# Fitting an antibody Fv to Cas2

The target is Cas2, a CRISPR-associated endoribonuclease from a Saprospiraceae bacterium. The site lies mostly on helices, with short stretches of strand and loop alongside.

Target sequence: MMNYFVSYDISSDRLRNRAAKTLLRLGCRRVQKSVFFAADYTPKELARLKDELHRLLYDHSEPTDSVLCIPVPRNHLPEVVWIGENEAYHQALQKEYSWLA

Starting antibody Fv: VH: QVQLQQSGPGLVKPSQTLSLTCGISGDSSDIIFSMWNWLRQSPSRGLEWLGRTYMQEPDLNDYAVSMKSRITINPDTSRNQFSLQLNSVTPEDTAVYYCARAAPIGSRGFGKAIDVWGRGTLVTVSS VL: QSVLTQPPSASGTPGQRVTISCSGSSSNTGYIDFNWYQQVPGKPPKLLIYYDDSRPSGVSDRFSGSKSGTSASLAISGLQSEDEADYYCEAYDSDTDAVVFGGGTKLTVL

Backbone model:
């Protein structure tokens, strides 16, 4: 299993909202406006996430639209540094690595 | 374990607004990170999905295409509740109304499936 | 509107295998992640199958789901009298972000 930060840069408001809904349905938690966290993904779950994001961007994306999936091993999660004031985002991230103790 | 408790009036007059509330008890992370749905069931129309809220993402609410002009679902995270408002009701809106949870896809849930259902509330729309 | 078609009824005798179909329209390309629910009279639906073919814990392995193209199927092996209920299929419509239910199938155990 592996953890991922999923970051998107999408021009259209409509397509951004659909990306967020897709990631929420796939079990990701929002940690910034355009960044989600996928905890404990299997290779099959990552393949599903990639497939749904490919479909999302297929016909209606701009050339500059992208999604980046950044792997984070479980033992590196305590090294993630959070700086900000959004308590919901901070709490979403803290829930994920508090399970590692 | 998540448990759902529905409340609201069982009789509503035509042209008025139907209002129902669903209280949620359970772990706070289960409440925040689940999808929360309203559905209804009647003999003539069967089982219908009405809409969902993402609790902390109210701008992302989804509604059935046929209901979009009349429906509002409001999360209330401070009370662990979410409500349904359905405007301009007619006798065709008479049904048993359910609130329900859908867990997100992943090793911890049942995907997009609706895995916890309220007991249902019969709402009759009649003069 | 129901765009998922189920037979209105099905029947079998104890010990038989029964299947219940769930068909999308011929132009359906947006329906994904089929789920199945059992409903006994007077109770809310209960999840039987999710994500096309997965079972929740506590659901008998006599229940199985499958998908082929735009259609899904629920199979019940070793039919028992307690399986007499209504069965609903459900899919996610990825084009509208909506949840769509079939019309339901009343299963009778003879």

All structures and binding outcomes here are computed predictions, with no measurements behind them. Binder residues carry the prefix VH or VL, and residues without a prefix belong to Cas2. Numbering runs sequentially along each chain instead of following an antibody scheme.

## VL CDR3 and the rim of the site

The first variant combines VH S29A and VH I105T. VH S29 rests against K95, while VH I105 has no lasting contact with Cas2. Is this an upgrade over the starting design?

Prediction: No, it is a sideways move, and the starting design stays. The alanine still meets K95 and the threonine only grazes G27, so the interface seems to gain little.

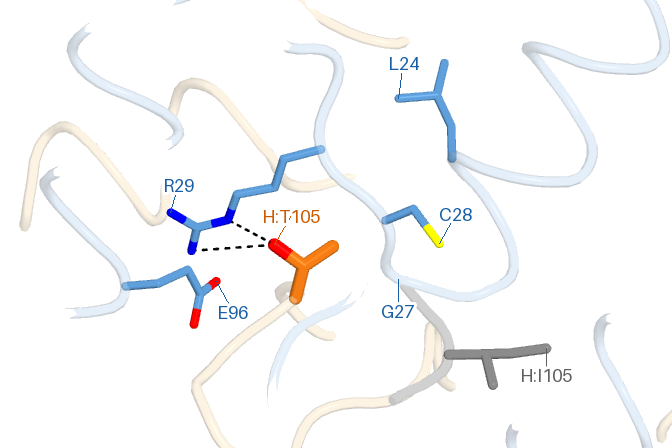
VH I105T near Cas2 G27 and R29, with the old binder laid onto the new pose (old side chain gray, new orange, target residues blue). The close-ups each come from a single predicted structure, whose polar contacts are dashed; the text goes by what most predictions agree on, which may be fewer bonds.

VH S29I changes the same neighbor of K95, and VL D97E lengthens an aspartate that forms salt bridges with K21 and R25. Which tag fits: better, worse or tie?

Prediction: Tie, so neither is kept. The isoleucine touches Q91 as well as K95, and the glutamate pairs with R18 and K21. Exchanging R25 for R18 may be an even trade.

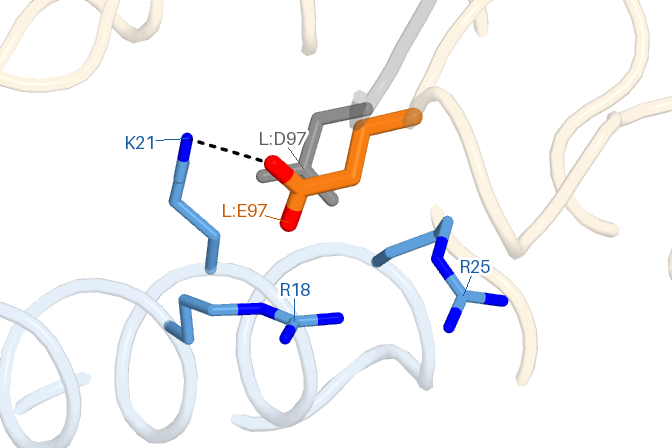
VL D97E with Cas2 R18, K21 and R25.

VL Y92F removes the hydroxyl from a tyrosine that lies against R25 and hydrogen-bonds to it. VL S94R replaces a serine with a backbone hydrogen bond to R18. Do they make a better or a worse binder?

Prediction: A better binder, and both are carried forward. The ring stays against R25. The arginine keeps the backbone bond and leans on R55 despite their like charges, while VL D97 adds a salt bridge to R18. The hydroxyl appears dispensable, though neither replacement can be credited alone.

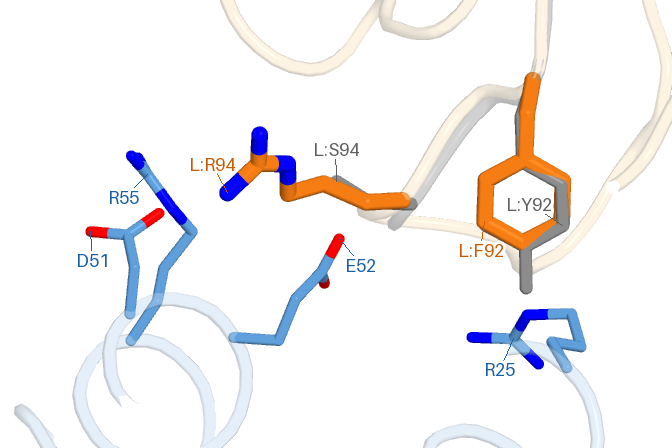
VL S94R and VL Y92F with Cas2 R25, E52 and R55.

Suppose the best design so far acquires VL F92K and VL D97N, replacing the ring on R25 and the acid paired with R18, K21 and R25. Which way would binding move?

Prediction: Sharply downward, and the variant is dropped. It cannot be placed reliably on Cas2, so its contacts are unknown. Adding a positive charge and removing a negative one beside three basic residues plausibly causes repulsion.

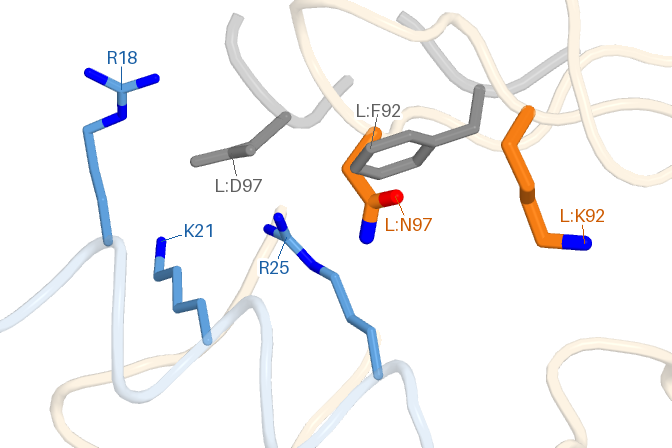
VL D97N and VL F92K with Cas2 R18, K21 and R25.

VH P104I replaces a proline lying against G27, and VL F92V replaces the ring on R25. Would this be a step backward?

Prediction: Yes, modelled binding worsens, and neither is kept. The isoleucine still meets G27, but the valine has no steady partner. VL R94 loses its backbone bond to R18, and VL D97 its bridges to R18 and K21. Valine may be too short to brace the loop against R25.

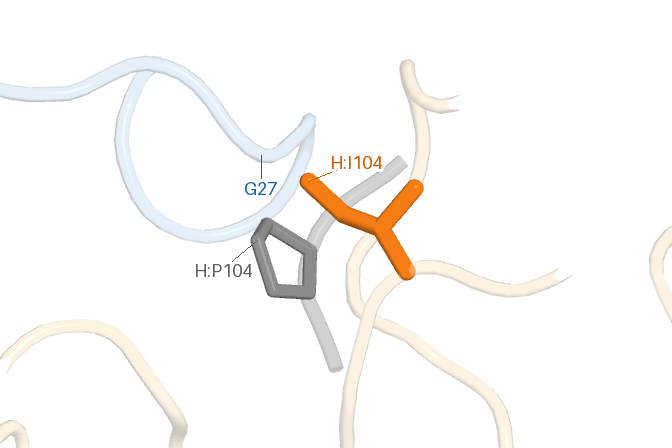
VH P104I beside Cas2 G27, with the old binder laid onto the new pose.

VH S107K changes a serine that brushes E45, and VL D97T removes the acid shared by R18, K21 and R25. Should they go into an affinity-maturation round?

Prediction: Optional; computed binding seems unaffected, and they are left out. The lysine finds no steady partner and the threonine only skims K21. New contacts elsewhere may offset the lost bridges: VH R108 pairs with E45, VH F33 meets L93, and VH F110 meets Y41.

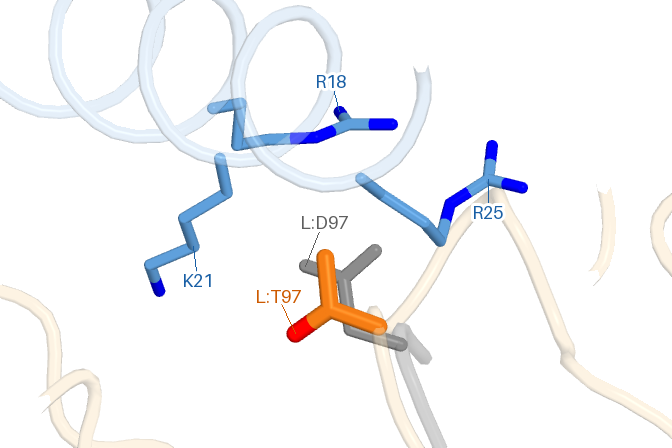
VL D97T with Cas2 R18, K21 and R25.

## Around Cas2 R25 and R48

VH K112D reverses the charge of a lysine that touches R25 and sits near R48. VL F92W enlarges the ring on R25. Is this an upgrade over the best design so far?

Prediction: No, it is a sideways move and is not adopted. Both new side chains touch R25, and the aspartate forms a salt bridge with it. The contacts do not explain why that pairing brings no net gain.

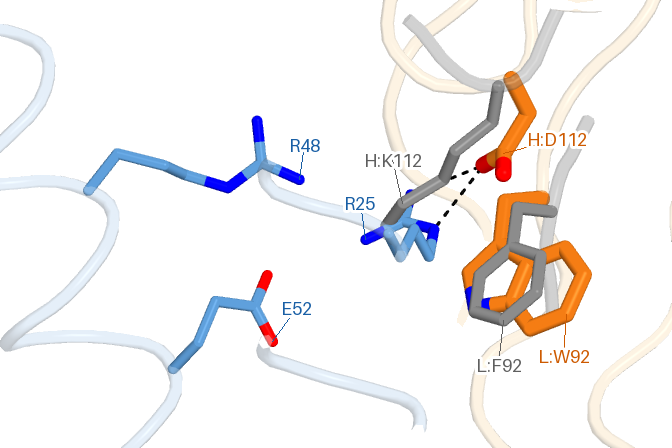
VH K112D and VL F92W with Cas2 R25, R48 and E52.

VH R108K changes an arginine with no steady contact, and VL D33R replaces an aspartate paired with R48. Is the tag better, worse or tie?

Prediction: Worse by a wide margin, and both are discarded. No dependable bound arrangement emerges. The likelier cause is the charge reversal, which would set arginine against R48, although the lysine may contribute.

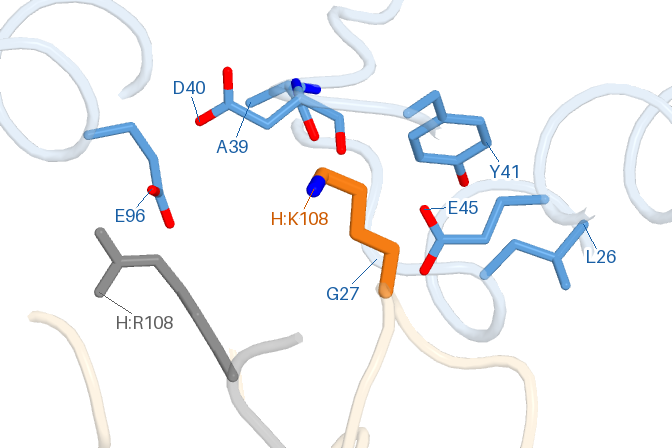
VH R108K near Cas2 D40, Y41 and E45, with the variant laid onto the earlier design's pose.

VH Y54W enlarges a ring resting on K21 and L24, while VL D33E lengthens the acid paired with R48. Would you judge the result a better or a worse binder?

Prediction: Neither; it stays comparable and is set aside. The tryptophan keeps L24 but loses K21, the glutamate switches to R25, and VH F110 gains Y41. These exchanges may roughly cancel.

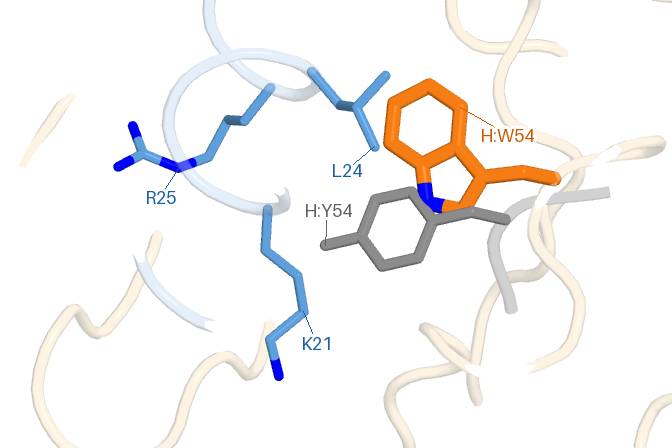
VH Y54W with Cas2 K21, L24 and R25.

Imagine adding VH S28G, at a serine with no steady contact, and VL F92R, at the ring on R25. In which direction would binding move?

Prediction: Downward, most likely, so neither is retained. The glycine makes no contact, and the arginine sits near the positive R25 and R48. The binder shifts: VL D97 settles against R25 but loses its bridges to R18 and K21, and VL R94 loses its bond to R18. Repulsion and loss of the ring probably both matter.

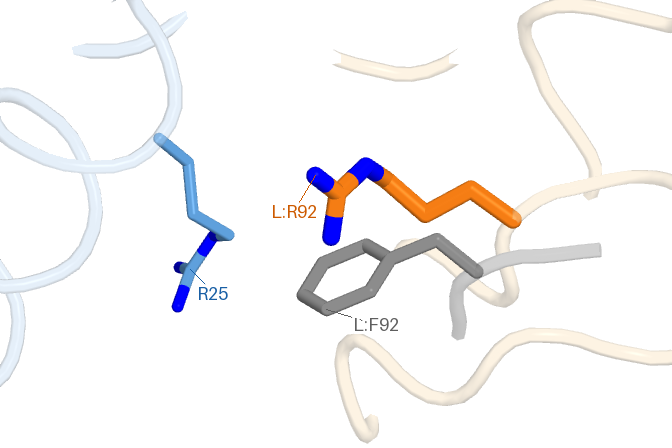
VL F92R beside Cas2 R25.

VH S28G, at that same free serine, now comes with VH K112L, at the lysine touching R25 near R48. Would this be a step backward?

Prediction: No, a step forward, and both are kept. The glycine again has no partner, while the leucine lies against R25 without bringing a like charge. Relief of repulsion is the likely reason, though the leucine is not tested alone and the earlier aspartate variant shows that removing this lysine does not guarantee a gain.

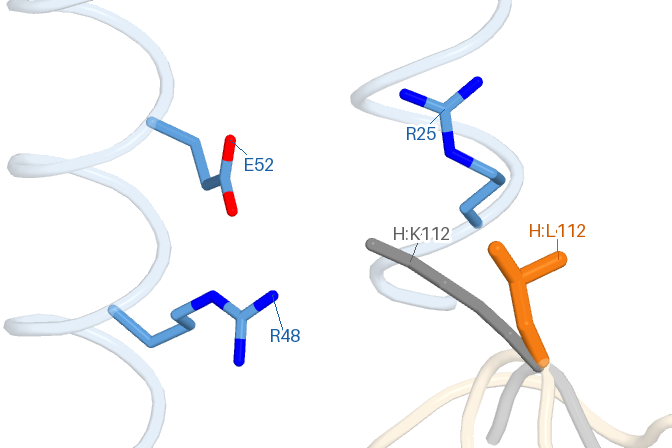
VH K112L with Cas2 R25, R48 and E52.

VL D33E lengthens the acid that pairs with R48 near E52, and VL R94W replaces the arginine resting on R55. Do they belong in a maturation round?

Prediction: No; they seem to undermine modelled binding and are dropped. The tryptophan touches R18, R55 and L56 and makes a backbone bond to R18, but the glutamate has no steady partner. Losing the salt bridge may outweigh the added packing. Since VL D33E also appears in a tied variant, the tryptophan may share the blame.

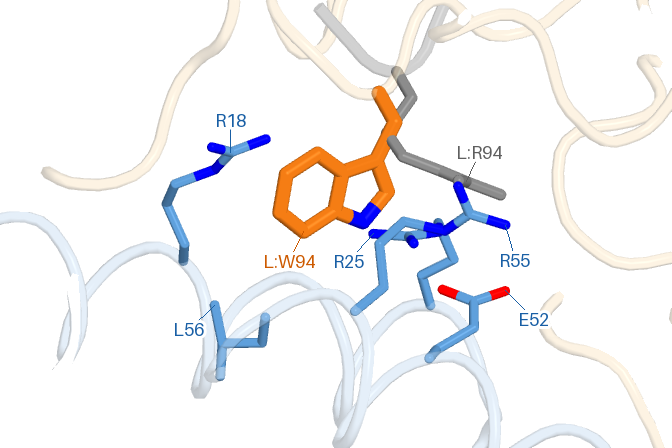
VL R94W with Cas2 R18, R55 and L56.

VH G111S adds a side chain where glycine grazes R25, and VL D33N neutralizes the partner of R48. Is this an upgrade?

Prediction: No, it is a downgrade, and neither stays. The serine presses on R25 and VH Y54 hydrogen-bonds to it, but the positive VH R52 also comes close. The asparagine loses R48, again suggesting that a salt bridge from this position is useful.

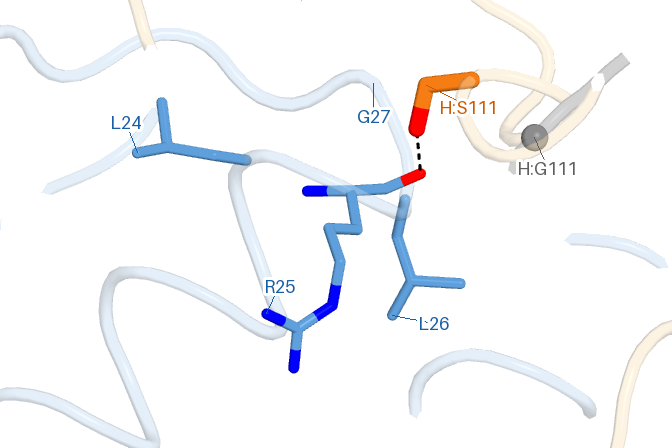
VH G111S with Cas2 L24, R25, L26 and G27.

VH I105L changes a residue that lightly touches R25, L26, G27 and R48. VH L112S shrinks the leucine on R25. Better, worse or tie?

Prediction: Tie, leaving the best design so far unchanged. VH L105 only brushes G27, and the serine makes no lasting contact. At VH 112, avoiding positive charge may therefore matter more than packing.

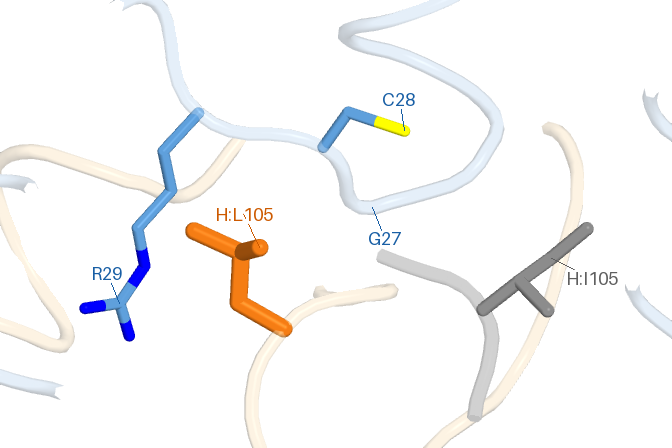
VH I105L near Cas2 G27, C28 and R29, with the old binder laid onto the new pose.

## The helix bearing Cas2 R18 and K21

VH G106N replaces a glycine that skims E45. VL D97E lengthens an aspartate that now pairs only with K21. Does this give a better or a worse binder?

Prediction: A better binder, and both are carried forward. The glutamate bridges R18, K21 and R25 and lies against both arginines, while the asparagine brushes L26, Y41 and E45. VH Y54 gains packing and a hydrogen bond with R25, although VH R52 draws near that charge. VL D97E appears earlier in a tie, so the gain may depend on its changed surroundings or on the asparagine.

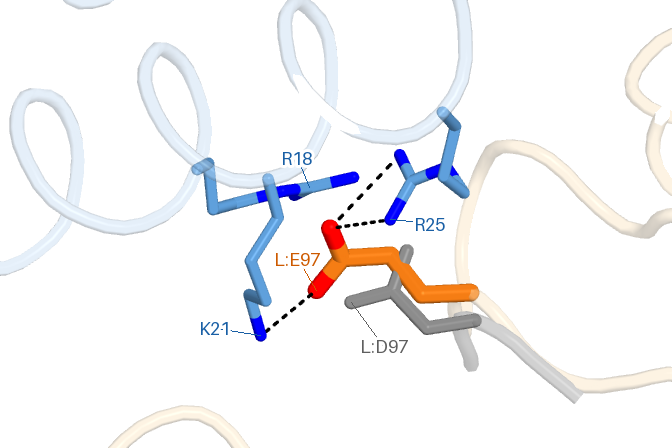
VL D97E with Cas2 R18, K21 and R25.

Suppose VH F33Y adds a hydroxyl to the ring on R29 and A92, while VL E97W replaces the acid bridging R18, K21 and R25. Where would binding go?

Prediction: Downward, most likely, and both are rejected. The tyrosine keeps the same partners, while the tryptophan touches R18, K21 and T22 without salt bridges. VH M35 moves from R25 to L24, and VH Y54 loses its hydrogen bond. VH F110 gains E45 and VL D33 pairs with R25, apparently too little to repay the lost bridges.

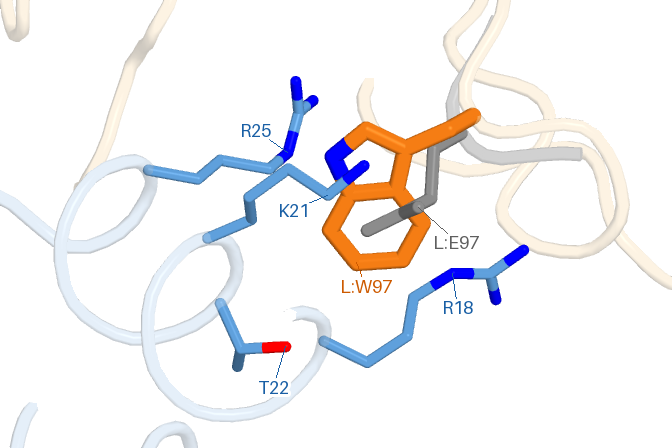
VL E97W with Cas2 R18, K21, T22 and R25.

## The interface as a whole

The overall best design carries VH S28G, VH G106N, VH K112L, VL Y92F, VL S94R and VL D97E. It is predicted to bind far better than the start, with a confidently modelled interface.

Final sequence: VH: QVQLQQSGPGLVKPSQTLSLTCGISGDGSDIIFSMWNWLRQSPSRGLEWLGRTYMQEPDLNDYAVSMKSRITINPDTSRNQFSLQLNSVTPEDTAVYYCARAAPINSRGFGLAIDVWGRGTLVTVSS VL: QSVLTQPPSASGTPGQRVTISCSGSSSNTGYIDFNWYQQVPGKPPKLLIYYDDSRPSGVSDRFSGSKSGTSASLAISGLQSEDEADYYCEAFDRDTEAVVFGGGTKLTVL

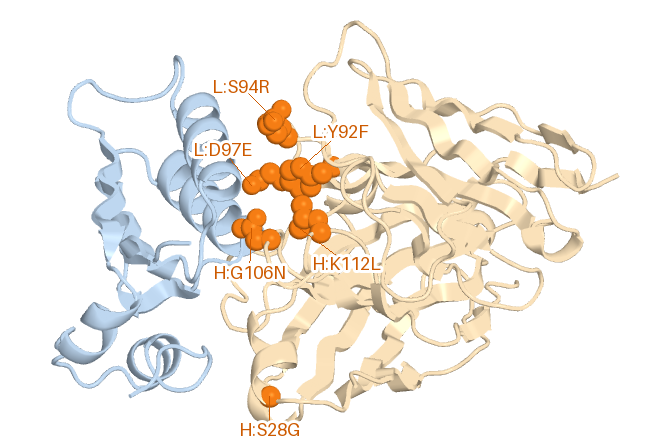
The final complex, with Cas2 pale blue, the binder pale orange and side chains that differ from the start as orange spheres.

The predictions favor surrounding R25 with uncharged side chains and pairing the site's basic residues with acids. Because the replacements come in pairs, each preference is an inference. VL 92 suits an aromatic ring, either phenylalanine or tryptophan, and VH 112 suits a neutral residue such as leucine or serine. VL 33 favors an acid that keeps a salt bridge, as aspartate does with R48. At VL 97, glutamate can reach R18, K21 and R25 together, although threonine is tolerated in one variant that gains contacts elsewhere.

Around this center, VH F33 rests on R29 and A92, VH Y54 covers K21, L24 and R25, VH E57 pairs with R30, and VH D62 pairs with K21 and R25. Positive charge can fit where an acid is available, as VL R94 shows by pairing with E52 in the final model.

The predictions argue against positive charge at VL 33, VL 92 or VH 112, against shrinking VL 92 to valine, and against giving up salt bridges for bulky packing.